A glutamate in a loop just beyond a helix marks this site on the target, a DUF739 domain-containing protein. The binder is an antibody Fv whose starting design surrounds that glutamate with arginines. Every statement about binding here is inferred from computed structures, and nothing has been measured.

Target sequence: MYQYFHKLRVRFAELEMKQGEVAKRANMAESTLTARMTGRLPWNGDEIARVAKVVDIPTDQIGTFFFEDAPKEYKKKGA

Starting design: VH: EVQLVESGGVLVKPGGSLKLSCAASGFSYSKYVDSWVRQTPEKRLEWVATISVFGDVTYYTDDVKGRFTVSRDNARNNLFLQMSHLRSEDTGIYYCSRRETKNRKTFWGRGTTLTVSS VL: DIQMTQSPTSLSVSVGETVTITCRISENDKDSVAWYQQKEGKSPQLLVYAADNLADGVPSRFSGSGSGTQYSLKINSLQSEDFGNYYCQHRPNGQRTFGGGTKVEIK

The predicted pose of the binder on its target:
Amino acid sequence: MYQYFHKLRVRFAELEMKQGEVAKRANMAESTLTARMTGRLPWNGDEIARVAKVVDIPTDQIGTFFFEDAPKEYKKKGA
Amino acid sequence: EVQLVESGGVLVKPGGSLKLSCAASGFSYSKYVDSWVRQTPEKRLEWVATISVFGDVTYYTDDVKGRFTVSRDNARNNLFLQMSHLRSEDTGIYYCSRRETKNRKTFWGRGTTLTVSS
Amino acid sequence: DIQMTQSPTSLSVSVGETVTITCRISENDKDSVAWYQQKEGKSPQLLVYAADNLADGVPSRFSGSGSGTQYSLKINSLQSEDFGNYYCQHRPNGQRTFGGGTKVEIK
Repeated sequence: MYQYFHKLRVRFAELEMKQGEVAKRANMAESTLTARMTGRLPWNGDEIARVAKVVDIPTDQIGTFFFEDAPKEYKKKGA
Repeated sequence: EVQLVESGGVLVKPGGSLKLSCAASGFSYSKYVDSWVRQTPEKRLEWVATISVFGDVTYYTDDVKGRFTVSRDNARNNLFLQMSHLRSEDTGIYYCSRRETKNRKTFWGRGTTLTVSS
Repeated sequence: DIQMTQSPTSLSVSVGETVTITCRISENDKDSVAWYQQKEGKSPQLLVYAADNLADGVPSRFSGSGSGTQYSLKINSLQSEDFGNYYCQHRPNGQRTFGGGTKVEIK
């Protein structure tokens, strides 16, 4: 059951791109992208920028796609 | 029963403007990618425009960029195509098409005919 | 944008024959490849998505195949209701490019 990054998963589906194709175009190993999408390991900013460009996410919407559906431990306490 | 119904196609002179509508009914609220596709008198299918699931991104074929605008009112289940600076090569049957992102089911309307002629 | 070449432009065939239509795409992404059927006076209908998956309700005599830059739609034992136009489509990144179409008509 994958419950993180729901909007990002919908964006992949609307573009008819599987994770392997997104990873390829973002210059990432597919295993690396899987770790991000399952919430096992956090994104770094460079990875976010590359994936956002691949799937047409505007800069002002990065928070919506990469942080609203993220595991809570990625958000700092008191933020 | 799901249904897409296009409307607004008429005879228009070159340089004119027109807004096409597509009313969706019978769909459960879910995530769709909506497109406008036109069919030329020669029976070629030409993609015109696509609007993303969230409405945040629009895509256009090159020869309509700057002239056509796709938009969607999800609350009323309507898709629109605003057209300006119409040309004779814009003549055709305009279909709206809706694709579910989850299961790739695709639905088509019956089309509305636009004629651009002097 | 993406260039697509669909062949043949037309076929004249009899019921029971096997038909193959091909589509050549300038970019490689089989997950974005679809095939449509359009009968006279009707809107297009999806037959195949992601190159080789039959849409719901499509008879098993239809099949899609291909990879790389070349894709095919095959109709085994063509039936009278299969006459019409067929189009390939490539749909990456929100774009929707159609092939030029293939008219399949009764001999």

HC and LC denote the binder's heavy and light chains, numbered sequentially rather than by an antibody scheme. The loop glutamate is target Glu16, and the arginines are HC Arg99, HC Arg104 and LC Arg91. Each step modifies the reference, the best design so far, and is compared with it.

## Step 1: HC 54

Following HC p.Phe54Gln, the binder is predicted to bind much less tightly. In CDR-H2, Phe54 rests against target Lys7, Val10 and Phe65, whereas the variant cannot be placed reliably. A flexible, polar amide is probably a poor replacement for a phenyl ring on this largely nonpolar patch.

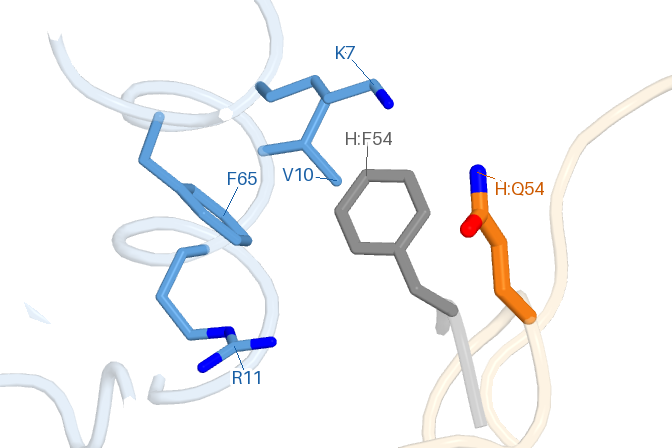
HC p.Phe54Gln is overlaid on the earlier pose, with the old side chain gray, the new one orange, and target Lys7, Val10, Arg11 and Phe65 blue. Dashes in these pictures mark polar contacts in a single prediction; only those that persist from model to model count as bonds in the text.

## Step 2: HC 59 and LC 93

HC p.Tyr59Ile with LC p.Asn93Phe is likely to be strongly detrimental to binding. Tyr59, in CDR-H2, hydrogen-bonds to target Asp56, which an isoleucine side chain cannot do. Asn93, in CDR-L3, only grazes target Arg25 and Asp56. No dependable complex emerges, and either substitution could be responsible.

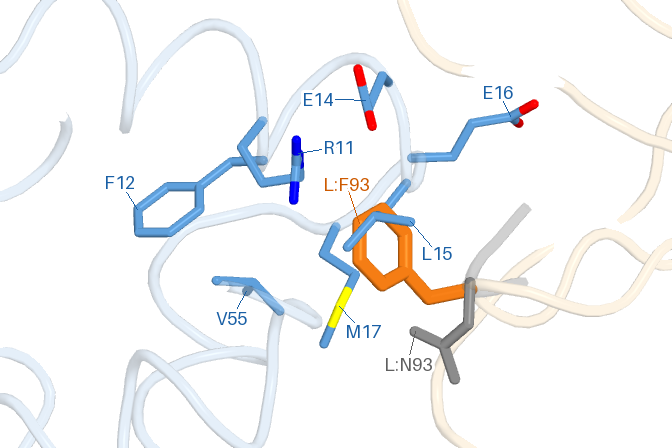
LC p.Asn93Phe is overlaid on the earlier pose near target Glu14, Leu15, Glu16 and Met17.

## Step 3: LC 91

Evaluated computationally, LC p.Arg91Glu hurts binding severely. Arg91, in CDR-L3, lies against target Glu16 and forms a salt bridge with it. The variant has no well-defined binding mode, plausibly because reversing the charge turns attraction into repulsion.

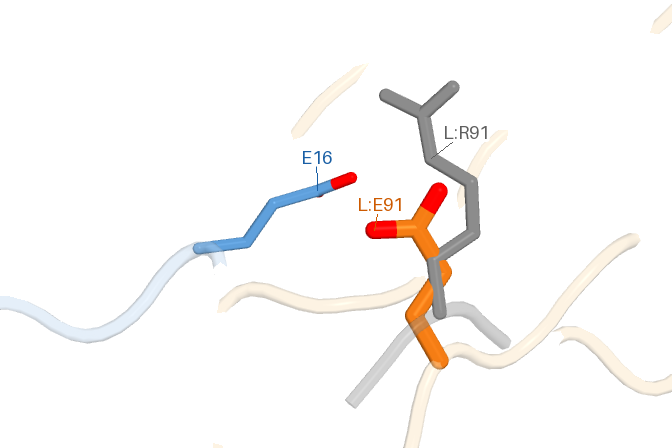
LC p.Arg91Glu is overlaid on the earlier pose beside target Glu16.

## Step 4: HC 104 and LC 31

For predicted binding, HC p.Arg104Lys with LC p.Asp31Tyr is beneficial, and the pair enters the reference. In CDR-L1, Asp31 only skims target Glu16 and Lys18, while tyrosine settles against target Met17 and Arg25. HC Val57 also gains contact with target Pro58. In CDR-H3, Lys104 gives up the arginine's salt bridge to target Glu16. The new packing may outweigh that loss, although the substitutions are not tested separately.

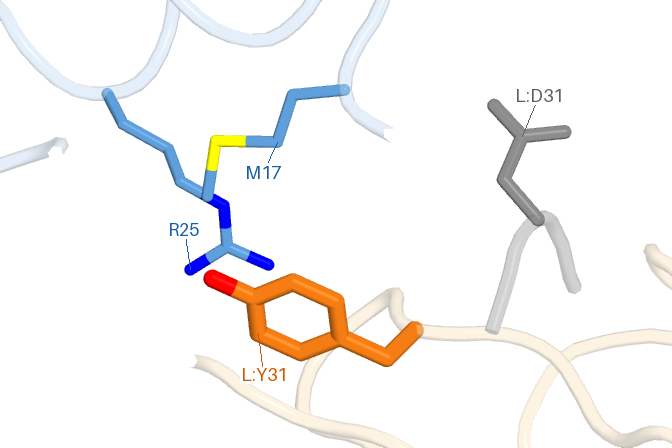
LC p.Asp31Tyr is shown by target Met17 and Arg25, with the old binder overlaid on the new pose.

## Step 5: HC 53 and LC 30

With HC p.Val53Asn and LC p.Lys30Tyr, the binder is expected to hold the target far more weakly. Val53, in CDR-H2, nestles against target Val10 and Glu14 and makes a backbone hydrogen bond to the latter. Lys30, in CDR-L1, sits near the like charge of target Lys24. The variant's placement is uncertain, but a polar asparagine in the valine's place may cost more than removing that repulsion gains.

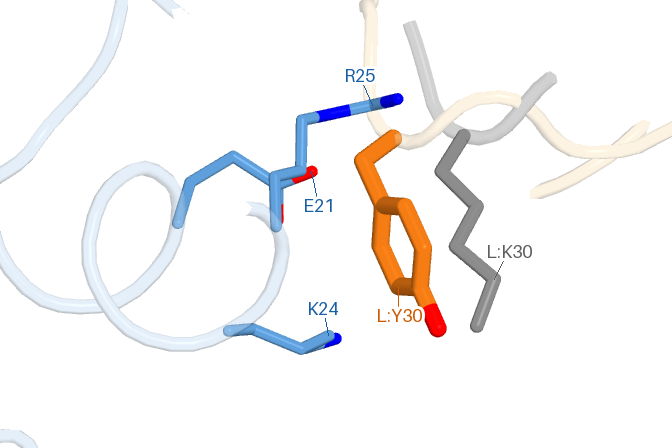
LC p.Lys30Tyr is overlaid on the earlier pose near target Glu21, Lys24 and Arg25.

## Step 6: HC 59 and HC 104

HC p.Tyr59His with HC p.Lys104Val is likely very damaging to binding. Tyr59 both lies against and hydrogen-bonds to target Asp56, while Lys104 merely brushes target Ala13 and Glu16. No credible pose results. Histidine may lack the tyrosine's reach, but valine also removes a positive charge near an acidic residue.

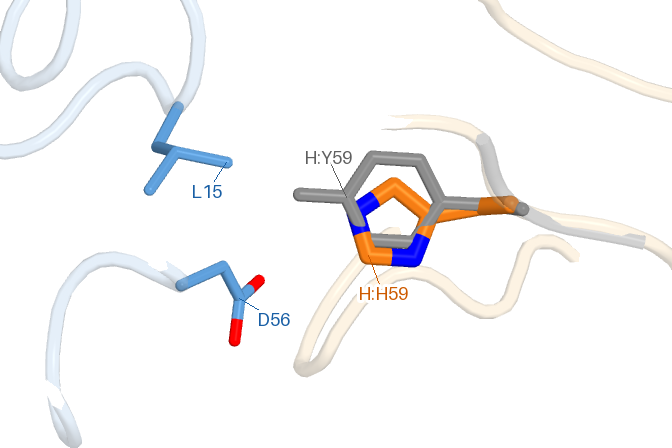
HC p.Tyr59His is overlaid on the earlier pose near target Leu15 and Asp56.

## Step 7: HC 101 and HC 106

In the modelled comparison, HC p.Thr101Val with HC p.Thr106Val helps binding, and both CDR-H3 substitutions are kept. Val101 covers target Ala13 and Glu14 just as threonine does, and position 106 makes no consistent target contact either way. The contacts do not explain the gain, though exchanging hydroxyl for methyl may make position 101 easier to bury.

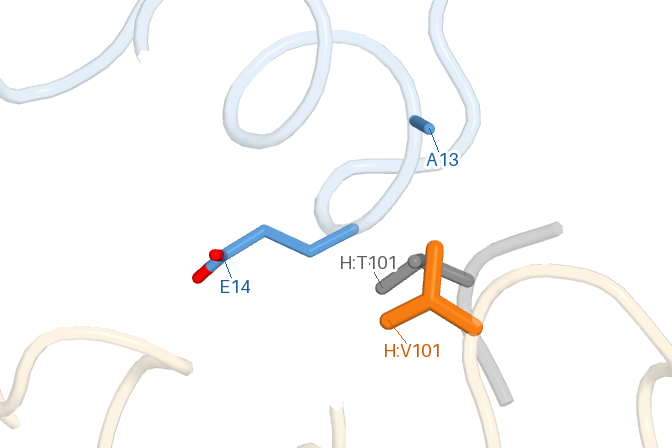
HC p.Thr101Val is shown beside target Ala13 and Glu14.

## Step 8: HC 54 and HC 59

For binding, HC p.Phe54Ile with HC p.Tyr59Phe is predicted to be highly detrimental. Isoleucine replaces the flat ring facing target Lys7, Val10 and Phe65, and phenylalanine lacks the hydroxyl that bonds to target Asp56. The complex can no longer be modelled with confidence. Keeping both positions hydrophobic seems insufficient, though their separate effects are unknown.

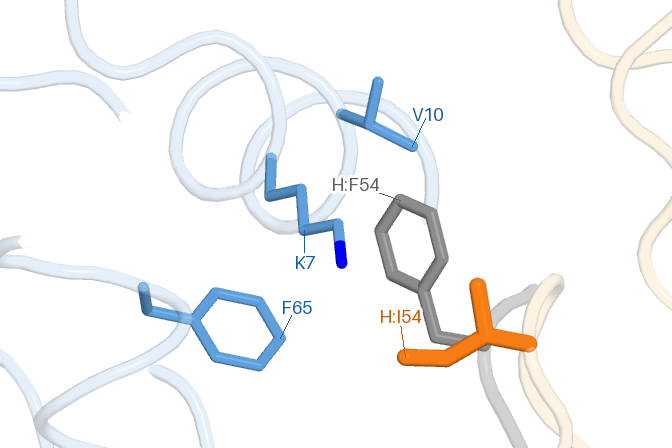
HC p.Phe54Ile is overlaid on the earlier pose against target Lys7, Val10 and Phe65.

## Step 9: HC 52 and HC 56

After HC p.Ser52Leu and HC p.Asp56Ile, predicted binding is much weaker. In CDR-H2, Ser52 lightly touches target Arg11 and Glu14, while HC Asp56 forms a salt bridge with target Arg11 and contacts target Gln61 and Phe65. The variant docks differently: Leu52 meets target Leu15 and Asp56, and Ile56 meets target Pro58 and makes a backbone hydrogen bond to target Asp56. These contacts apparently cannot replace the original arrangement and its charge pair.

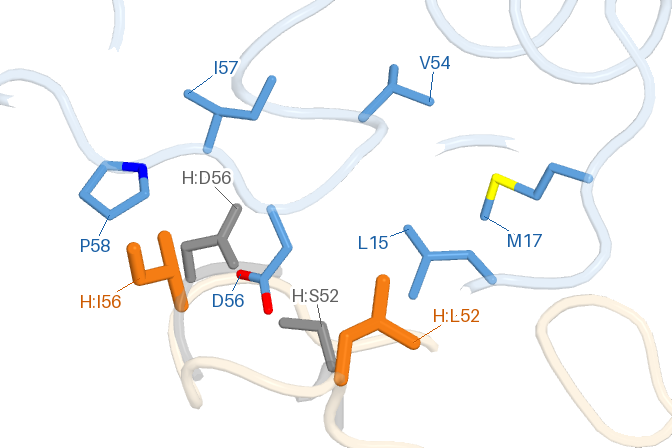
HC p.Asp56Ile and HC p.Ser52Leu are shown near target Leu15, Asp56 and Pro58, with the old binder overlaid on the new pose.

## Step 10: HC 59 and LC 93

Relative to the reference, HC p.Tyr59Asn with LC p.Asn93Gly is likely to impair binding greatly. The binder shifts, so Asn59 hydrogen-bonds to target Glu16 instead of Asp56, and Gly93 just grazes target Ala13. HC Phe54 loses target Phe65, and HC Asp56 loses target Arg11 and Gln61. A hydrogen bond to a new partner appears to be poor compensation for displacing CDR-H2.

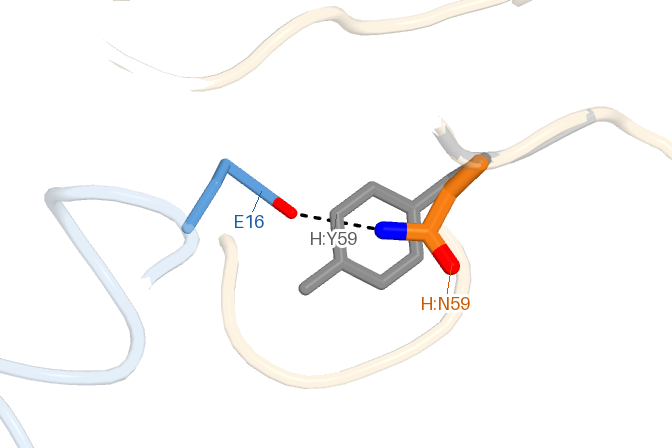
HC p.Tyr59Asn is shown by target Glu16, with the old binder overlaid on the new pose.

## Step 11: LC 93

Assessed alone, LC p.Asn93Gly improves predicted binding and is carried forward. Asn93 only skims target Leu15, Met17 and Arg25, and glycine only skims target Asp56. No substantial contact is gained, so relieved crowding or a freer backbone may account for the benefit. This result points to HC p.Tyr59Asn as the liability in step 10.

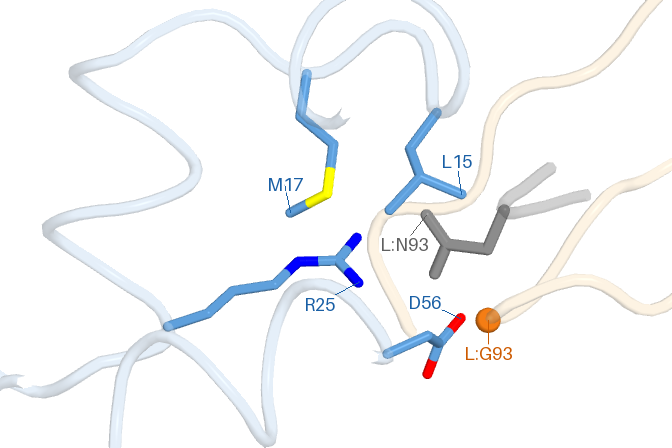
LC p.Asn93Gly is shown near target Leu15, Met17, Arg25 and Asp56.

## Step 12: HC 54 and HC 57

For modelled binding, HC p.Phe54Trp with HC p.Val57Ala is very unfavorable. Tryptophan enlarges the ring facing target Lys7, Val10 and Phe65, while alanine shortens the CDR-H2 side chain touching target Pro58. No trustworthy pose is obtained, so crowding at one position and lost packing at the other both remain possible.

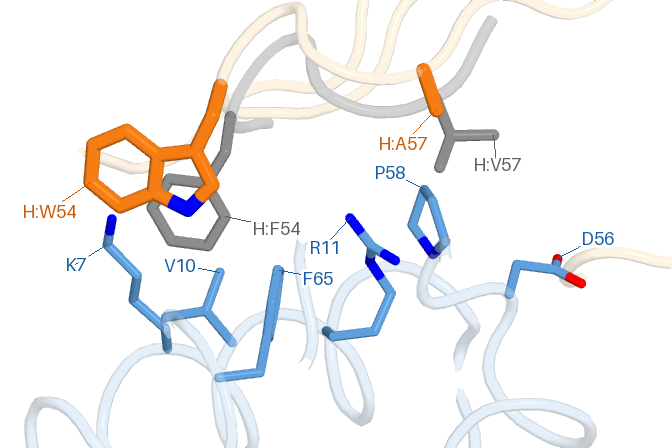
HC p.Phe54Trp and HC p.Val57Ala are overlaid on the earlier pose near target Lys7, Val10, Pro58 and Phe65.

## Step 13: HC 31 and LC 31

Following HC p.Lys31Tyr and LC p.Tyr31Phe, the binder is predicted to bind more tightly and becomes the reference. In CDR-H1, tyrosine keeps the lysine's contact with target Val10 and adds packing and a hydrogen bond to target His6. LC Tyr31 by now only brushes target Arg25, whereas phenylalanine rests on target Met17, whose sulfur-containing side chain suits an aromatic partner. Either or both may contribute.

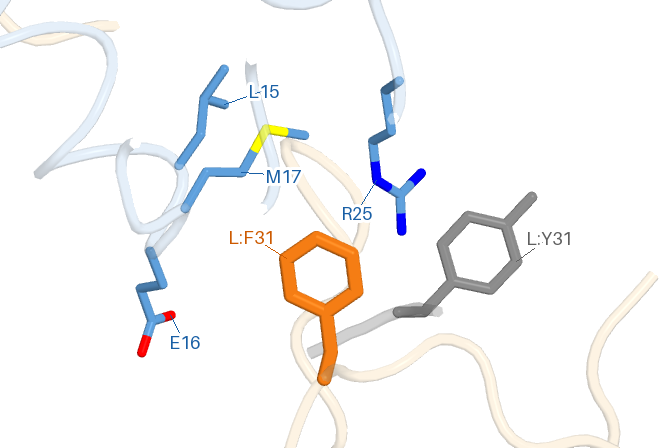
LC p.Tyr31Phe is shown near target Leu15, Glu16, Met17 and Arg25.

## Step 14: HC 56 and HC 57

HC p.Asp56Trp with HC p.Val57His is likely to be a major setback for binding. Trp56 reaches target Lys7, Thr64 and Phe65 but forfeits the salt bridge to target Arg11. Unlike the loosely engaged valine, His57 lies against target Arg11 and Phe65 and hydrogen-bonds to target Gln61 and the target Asp56 backbone. Meanwhile HC Phe54 loses target Lys7 and Phe65, suggesting that the new rings compete for its patch.

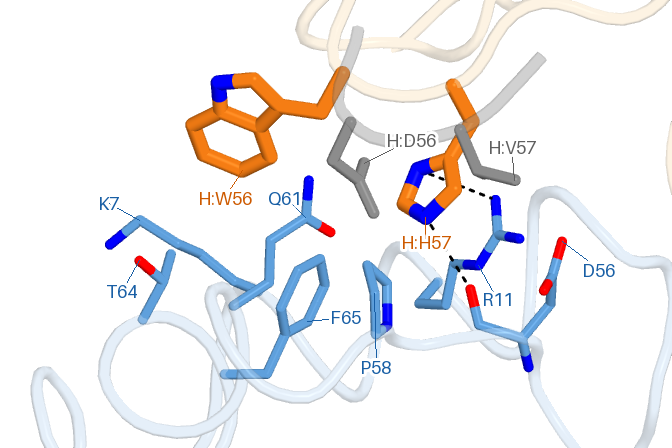
HC p.Asp56Trp and HC p.Val57His are shown among target Lys7, Arg11, Asp56, Gln61, Thr64 and Phe65.

## Step 15: HC 52 and HC 54

When modelled, HC p.Ser52Thr with HC p.Phe54His hurts binding badly. Thr52 meets target Glu14 more fully than serine, but His54 keeps no lasting target contact. HC Tyr31 also slips off target His6, and HC Val53 off target Val10. A smaller, more polar ring may fail to hold the phenylalanine's patch, although the threonine could share the blame.

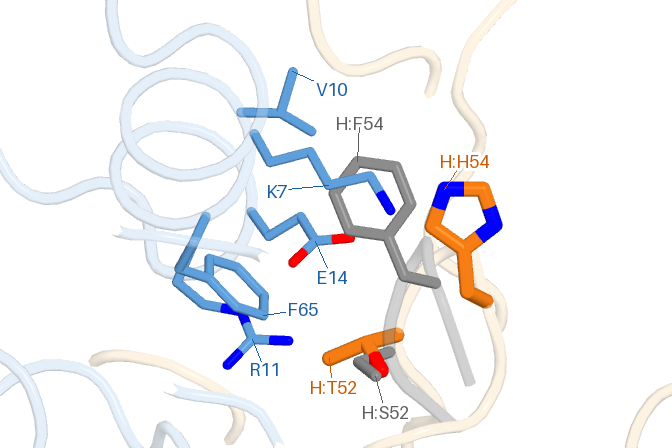
HC p.Phe54His and HC p.Ser52Thr are shown near target Lys7, Val10, Glu14 and Phe65.

## Step 16: HC 57 and LC 94

For binding, HC p.Val57His with LC p.Gly94Met is computed to be strongly detrimental. Both replace glancing contacts: His57 lies against target Asp56 and hydrogen-bonds to its backbone, and Met94, in CDR-L3, meets target Glu14 and Leu15. However, LC Asp29 loses a backbone hydrogen bond to target Arg25, and LC Lys30 leaves target Glu21. The added bulk may pry CDR-L1 away.

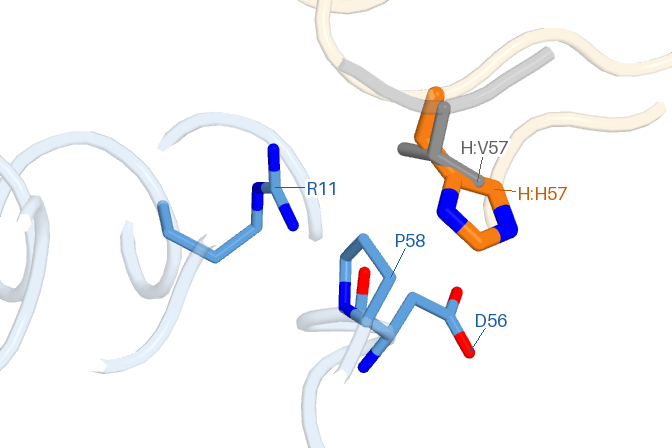
HC p.Val57His is shown near target Arg11, Asp56 and Pro58.

## Step 17: HC 31 and HC 59

With HC p.Tyr31Ile and HC p.Tyr59Asp, the binder is expected to bind far less tightly. Ile31 retains target Val10 but loses target His6. Asp59 makes no stable contact, perhaps because it is short and repelled by target Asp56. HC Asp56 switches its salt bridge from target Arg11 to Lys7, and HC Phe54 loses target Phe65.

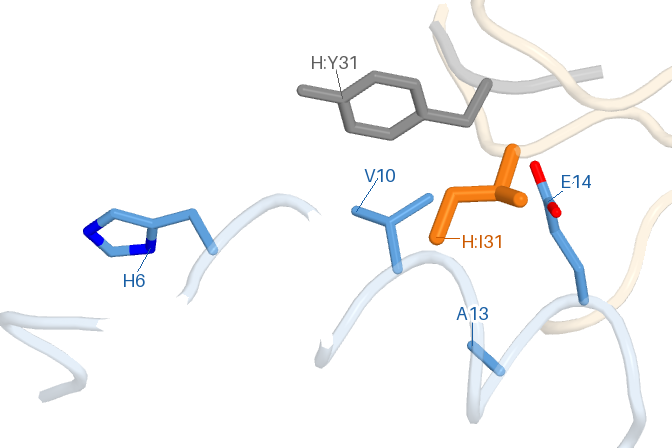
HC p.Tyr31Ile is shown near target His6, Val10, Ala13 and Glu14.

## Step 18: HC 59

HC p.Tyr59Met is likely to be very harmful to binding. Methionine loses both the packing and the hydrogen bond with target Asp56. HC Arg99 stops lying against target Glu16, and new contacts from LC Pro92 to target Leu15 and Glu16 apparently do not compensate. This lone substitution suggests that tyrosine's reach, ring and hydroxyl together help position the binder.

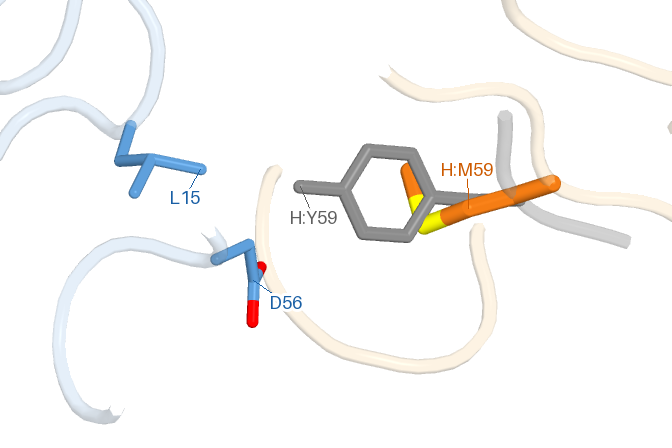
HC p.Tyr59Met is shown near target Leu15 and Asp56.

## What the target asks of a binder

The best design is that of step 13, with a confidently modelled interface and far better predicted binding than the start. It carries HC p.Lys31Tyr, p.Thr101Val, p.Arg104Lys and p.Thr106Val, together with LC p.Asp31Phe and p.Asn93Gly.

Final design: VH: EVQLVESGGVLVKPGGSLKLSCAASGFSYSYYVDSWVRQTPEKRLEWVATISVFGDVTYYTDDVKGRFTVSRDNARNNLFLQMSHLRSEDTGIYYCSRREVKNKKVFWGRGTTLTVSS VL: DIQMTQSPTSLSVSVGETVTITCRISENDKFSVAWYQQKEGKSPQLLVYAADNLADGVPSRFSGSGSGTQYSLKINSLQSEDFGNYYCQHRPGGQRTFGGGTKVEIK

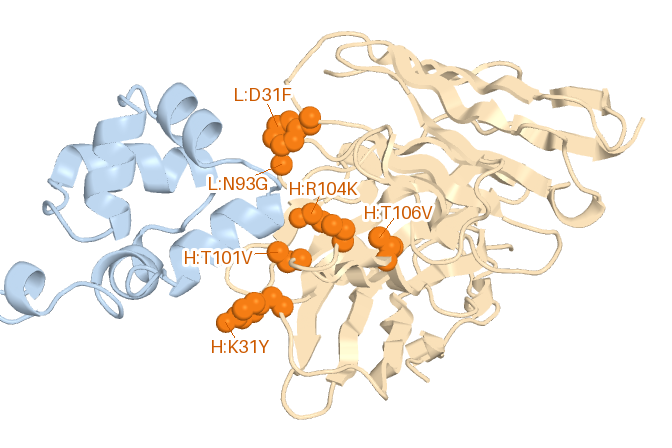
The final complex is shown with the target pale blue, the binder pale orange, and side chains that differ from the start as orange spheres.

The predictions favor keeping phenylalanine at HC 54 against target Lys7, Val10 and Phe65, tyrosine at HC 59 for target Asp56, and arginine at LC 91 for target Glu16. Single substitutions support each of these. The modelled interface also relies on HC Arg99 pairing with target Glu16, HC Asp56 pairing with target Arg11, and HC Val53 lying against target Val10 and Glu14, though none is tested alone.

Around this core, the predictions favor glycine at LC 93 and, on the evidence of paired substitutions, tyrosine at HC 31 for target His6, phenylalanine at LC 31 for target Met17, and valine at HC 101 over target Ala13 and Glu14. They disfavor reversing the charge at LC 91, replacing the rings at HC 54 or HC 59 even with similar residues, and combinations that add bulk at HC 52, HC 56, HC 57 or LC 94, where new contacts come at the expense of established ones.